An antibody Fv against a bacterial NIL domain-containing protein

The starting design was an antibody Fv that sat against a mostly helical surface of a bacterial NIL domain-containing protein, touching it chiefly through CDR-H2 and CDR-H3. All structures here were predicted, and every outcome was inferred from them rather than measured.

Target sequence: MKRVPARAGRARRGAVTRAKFYLTYPKALVKEPLIYQMSKKFDLGFNVRSASVSEEIGIIALELDGVQDEIDAAVAWFREHGVTVEPIEKNIIE

Starting design: VH: EVQLVQSGAEVKKPGSSVKVSCKASGYNFIYSFMHWVRQAPGQGLEWIGEILALTDRTKYNQKFKDRATLTVDKSTSTAYMELSSLRSEDTAVYYCAREPLFDLEDYLDVWGQGTLVTVSS VL: DIQMTQSPSSVSASVGDRVTITCKASQSIYNNLAWYQQKPGKSPKLLIYKANTLQSGVPSRFSDSGSGTDFTLTISSLQPEDFATYFCQQSLSSPYTFGGGTKVEIK

Numbering runs sequentially along each chain, and binder residues are marked VH or VL. Target K41 lay at the centre of the site, forming salt bridges with VH E99 and VH D106 and resting against VH F33. On one side, VH F102 and VH L104 covered target W77. On the other, CDR-H2 met target F42, A73 and an acidic patch of D43, D69 and E70. This Fv was the initial working design.

VH E99G underperformed the working design in silico. The glutamate, in CDR-H3, had paired with target K41, and with glycine there the Fv could not be placed reliably. Removing a countercharge for the lysine probably mattered, though glycine may also have loosened the loop.

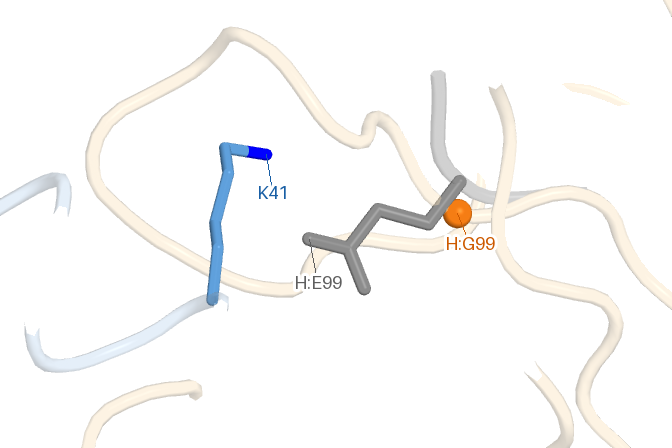
VH E99G near target K41, overlaid on the earlier pose, with the old side chain gray, the new residue orange and the target blue. Dashes in these pictures mark polar contacts in a single prediction; the text follows the consensus of the predictions, so the two can differ.

VH E99D/L101D was predicted to be deleterious. Aspartate kept the charge at VH 99 but shortened its reach toward target K41. VH L101 had leaned on target F42 while its backbone hydrogen-bonded to target K41 and W77, and a carboxylate may be costly to bury beside those rings. No dependable pose emerged, and the two effects could not be separated.

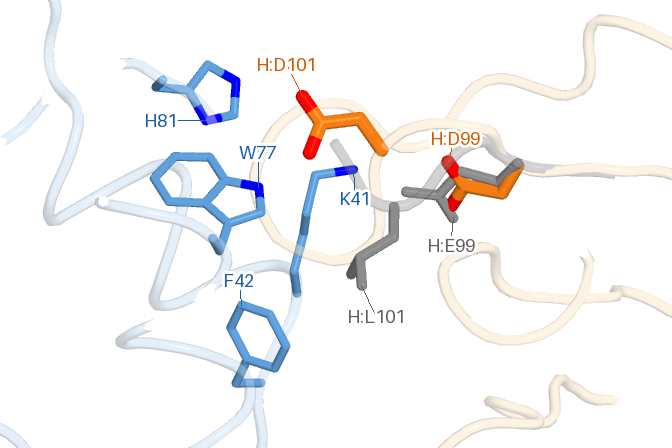
VH E99D/L101D overlaid on the earlier pose, with target K41, F42, W77 and H81.

VH T55Q/R57H, in CDR-H2, gave a predicted loss. VH T55 had touched target D69 and hydrogen-bonded to target E70, while VH R57 had linked the target K41 backbone to target E70 through a hydrogen bond and a salt bridge. The variant's placement was uncertain. Histidine, shorter and mostly uncharged, seemed a poor stand-in for arginine, but the glutamine may have contributed.

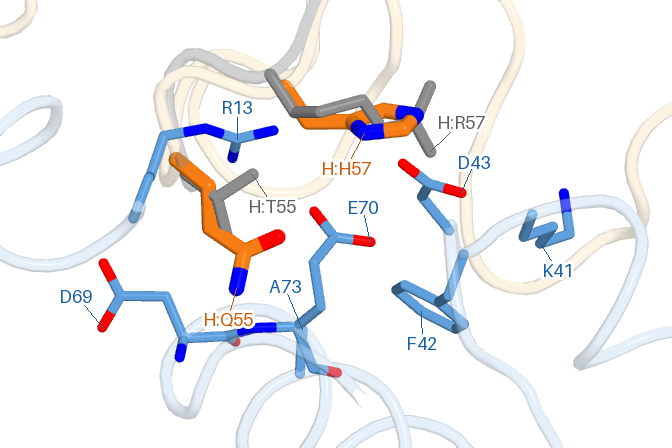
VH T55Q/R57H overlaid on the earlier pose, near target K41, D43, D69 and E70.

VH R57N/F102N underperformed in silico. It removed both the arginine facing the acidic patch and the ring that had lain against target W77 and E80, and no convincing complex was modelled. Asparagine offers neither a charge nor a broad nonpolar face, so either substitution could have been responsible.

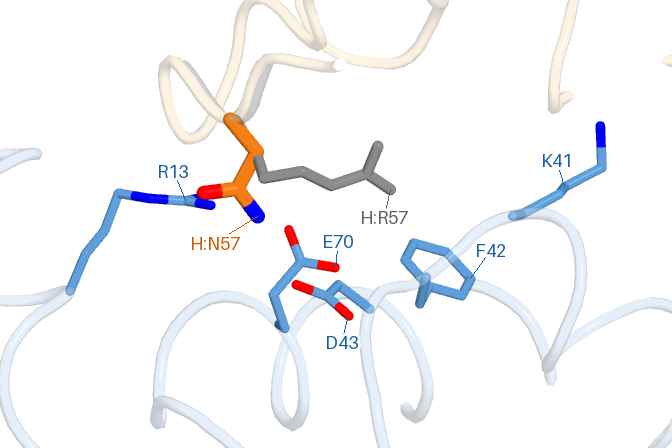
VH R57N overlaid on the earlier pose, near target K41, D43 and E70.

VH T55I produced a large predicted gain and became the working design. Isoleucine gave up threonine's hydrogen bond to target E70 and instead nestled against both target D69 and E70. Acidic side chains have nonpolar carbon stems, and covering these may have been worth more than a hydrogen bond that water could also supply. The gain came even though VH R57 lost its packing against target E70 and VH L101 its backbone bond to target K41.

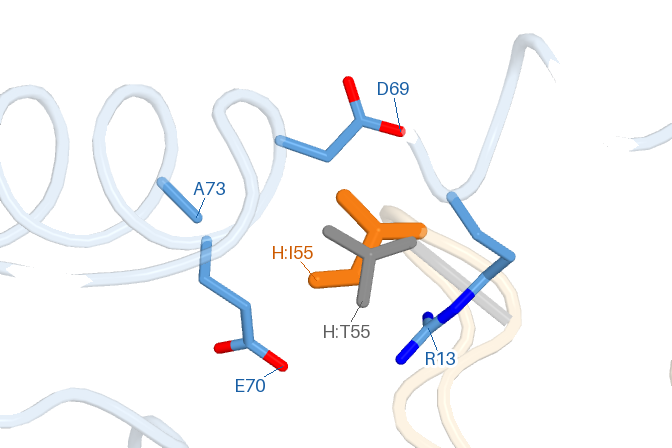
VH T55I with target R13, D69, E70 and A73.

VH E105D with VL S94T was predicted to be neutral, and the pair was not kept. The shorter acid lost a hydrogen bond to target Q37 but retained its backbone bond to target K41, suggesting that the former was dispensable. Neither serine nor threonine at VL 94 made lasting contact with the target.

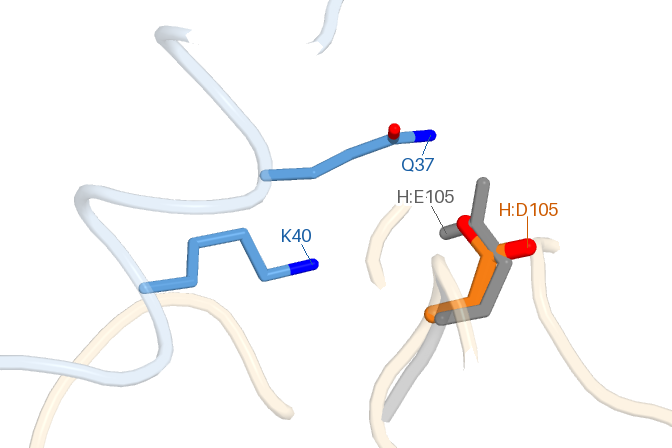
VH E105D with target Q37 and K40.

VH F102L/L104Q brought a large predicted loss. VH F102 had covered target W77 and E80, and VH L104 had lain against target Q37, W77 and H81. With a smaller side chain at one position and a polar one at the other, the Fv had no reliable placement, plausibly because the nonpolar cover over the tryptophan had thinned.

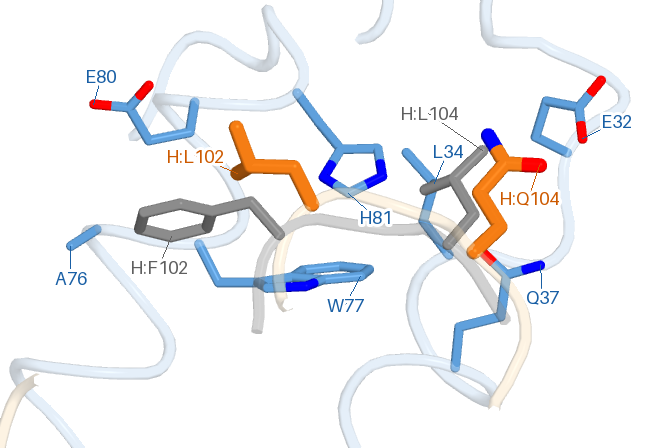
VH F102L/L104Q near target Q37, W77, E80 and H81.

VH R57Y was predicted to be strongly deleterious. The arginine had still held its salt bridge to target E70 and its hydrogen bond to the target K41 backbone, and the tyrosine variant yielded no trustworthy pose. Made alone, this substitution showed that the position mattered to the prediction, probably because a rigid, neutral ring cannot replace a flexible cation beside acidic residues.

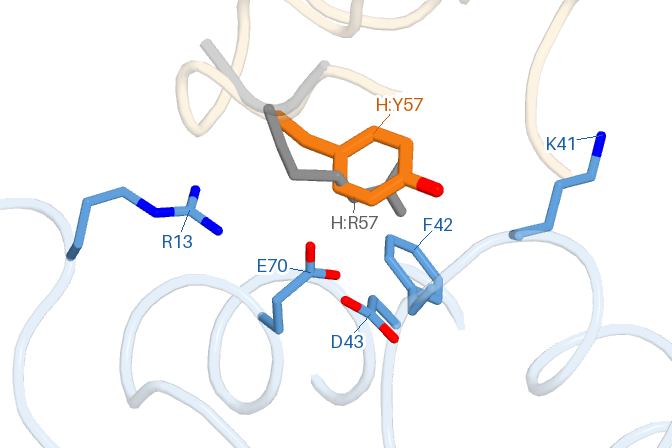
VH R57Y overlaid on the earlier pose, near target K41, D43 and E70.

VH E99D/F102R underperformed by a wide margin in silico. It shortened an acid that had paired with target K41 and put a charge where phenylalanine had met target W77. Either change could explain why the complex was no longer well defined.

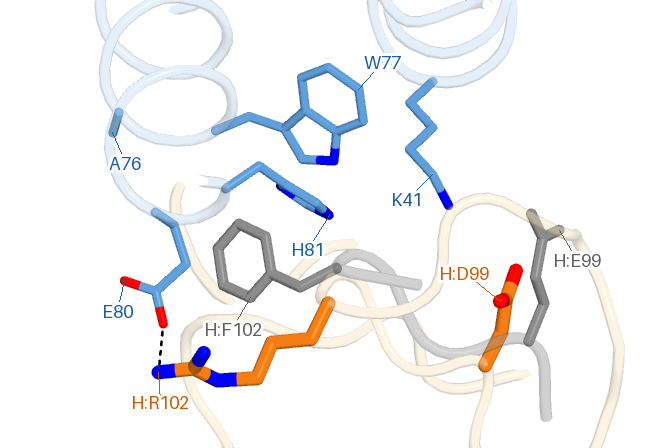
VH E99D/F102R near target K41, W77, E80 and H81.

VH K59R with VL S91D outperformed the working design in silico, and both were carried forward. VH K59 had made no persistent contact, whereas arginine, with its forked array of hydrogen-bond donors, reached the backbone of target K40 and K41 and formed a salt bridge with target D43. VL S91 had only grazed target K40, but aspartate made a salt bridge and a backbone hydrogen bond with it. Elsewhere, VH L101 regained its backbone bond to target K41, and VH L104 met target E32. Both substitutions supplied complementary charge, so neither could be given sole credit.

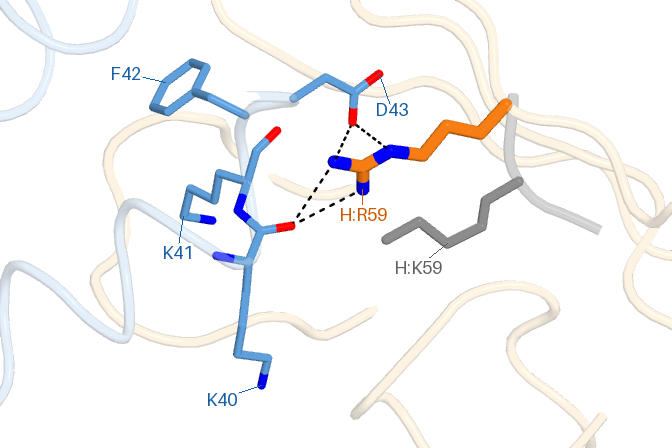
VH K59R with target K40, K41, F42 and D43.

VH Y107R with VL S94T was predicted to be beneficial, and the pair joined the working design. Neither position consistently touched the target before or after, so the contacts did not explain the gain. VL S94T had appeared earlier in a neutral pair, but neither substitution had been tried alone.

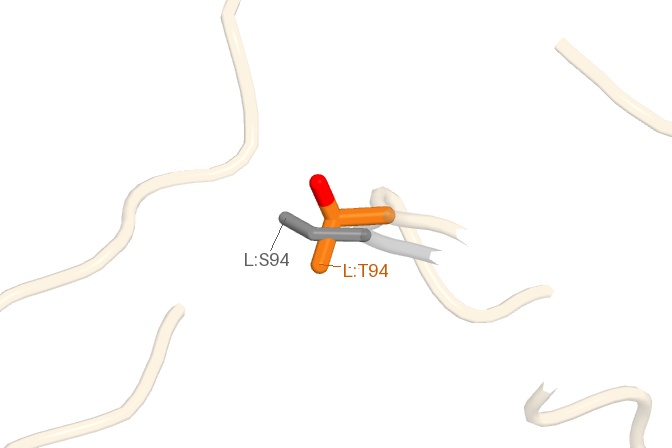
VL S94T, with no target residue near enough to be drawn.

For VH R57L/F102Y, the predicted loss was large. VH R57 by then formed salt bridges with both target D43 and E70, which leucine could not do. Tyrosine preserved the ring that had faced target W77 but added a hydroxyl. No credible pose was found; the earlier VH R57Y result made the missing arginine the likelier cause, without clearing the tyrosine.

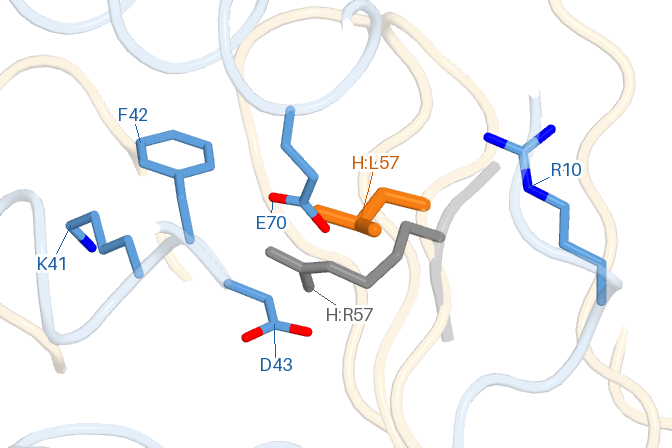
VH R57L near target K41, D43 and E70.

VH I55T/L101I greatly underperformed in silico. It undid the isoleucine lying against target D69 and E70 and reshaped the leucine touching target F42 and W77, leaving the pose unresolved. Reversing the earlier gain was probably costly, and branching closer to the backbone at VH 101 may have added to the cost.

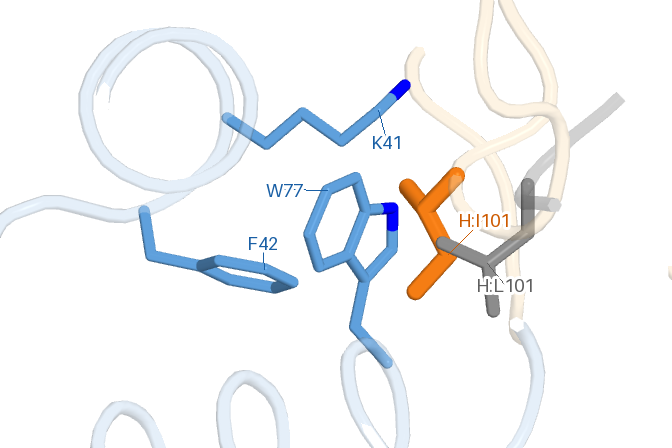
VH L101I with target K41, F42 and W77.

VH R57F/D106S was predicted to be highly deleterious. The arginine had paired with target D43 and E70, and the aspartate with target K40 and K41. Neutral replacements could make none of these salt bridges, which likely explained why the Fv could not be positioned with confidence.

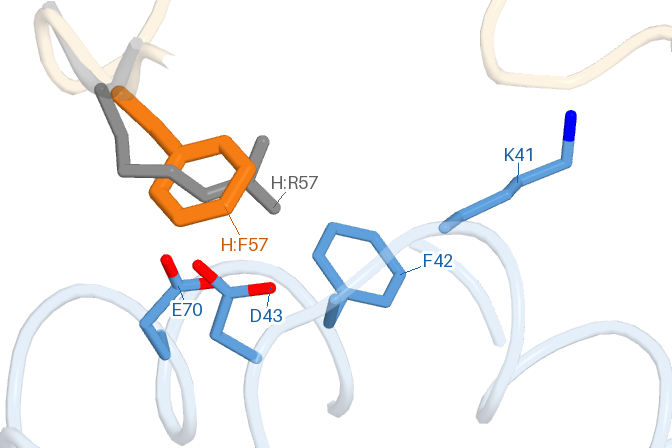
VH R57F overlaid on the earlier pose, with target K41, F42, D43 and E70.

VH I55V/D103E led to a large predicted loss. Valine, one carbon smaller than isoleucine, still touched target D69 but no longer reached target E70. VH 103 kept its backbone hydrogen bond to target K41. The lost packing fitted the idea that nonpolar reach mattered at VH 55, but it was a small change for so large an effect, and the glutamate could not be ruled out.

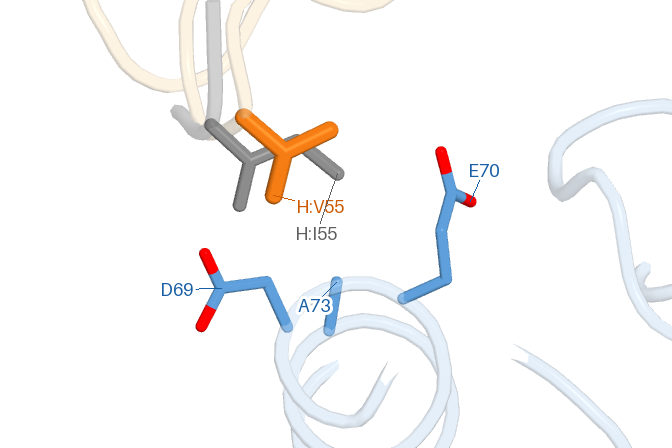
VH I55V with target D69, E70 and A73.

The best design overall carried VH T55I/K59R/Y107R and VL S91D/S94T. It far outperformed the starting design in silico, although its interface was predicted with only moderate confidence.

Final design: VH: EVQLVQSGAEVKKPGSSVKVSCKASGYNFIYSFMHWVRQAPGQGLEWIGEILALIDRTRYNQKFKDRATLTVDKSTSTAYMELSSLRSEDTAVYYCAREPLFDLEDRLDVWGQGTLVTVSS VL: DIQMTQSPSSVSASVGDRVTITCKASQSIYNNLAWYQQKPGKSPKLLIYKANTLQSGVPSRFSDSGSGTDFTLTISSLQPEDFATYFCQQDLSTPYTFGGGTKVEIK

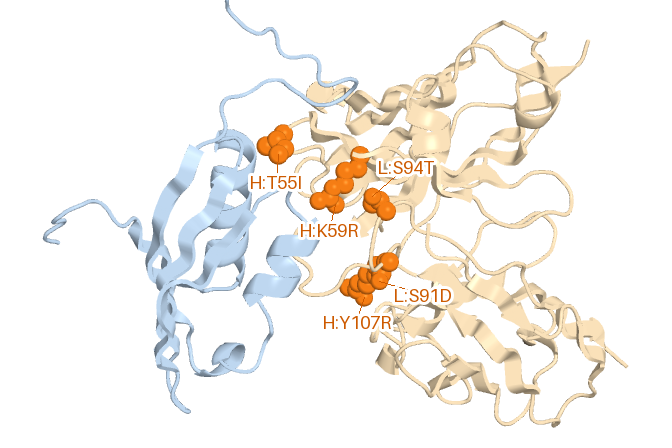
The whole final complex, with the target pale blue, the binder pale orange and side chains that differ from the start as orange spheres.

Against this target, the predictions favored a binder that surrounded target K40 and K41 with acids, namely glutamate at VH 99 and aspartate at VH 106 and VL 91. They favored arginine at VH 57 and VH 59 to meet the target's acidic patch and nearby backbone, and isoleucine at VH 55 to span target D69 and E70. Around target F42 and W77, they favored keeping the nonpolar VH L101, VH F102 and VH L104. Single substitutions supported the choices at VH 55, VH 57 and VH 99, while the rest relied on paired changes and modelled contacts. The changes to avoid, by the same predictions, were replacing VH R57, removing or shortening the acids paired with target K41, and putting smaller or more polar side chains at the nonpolar positions.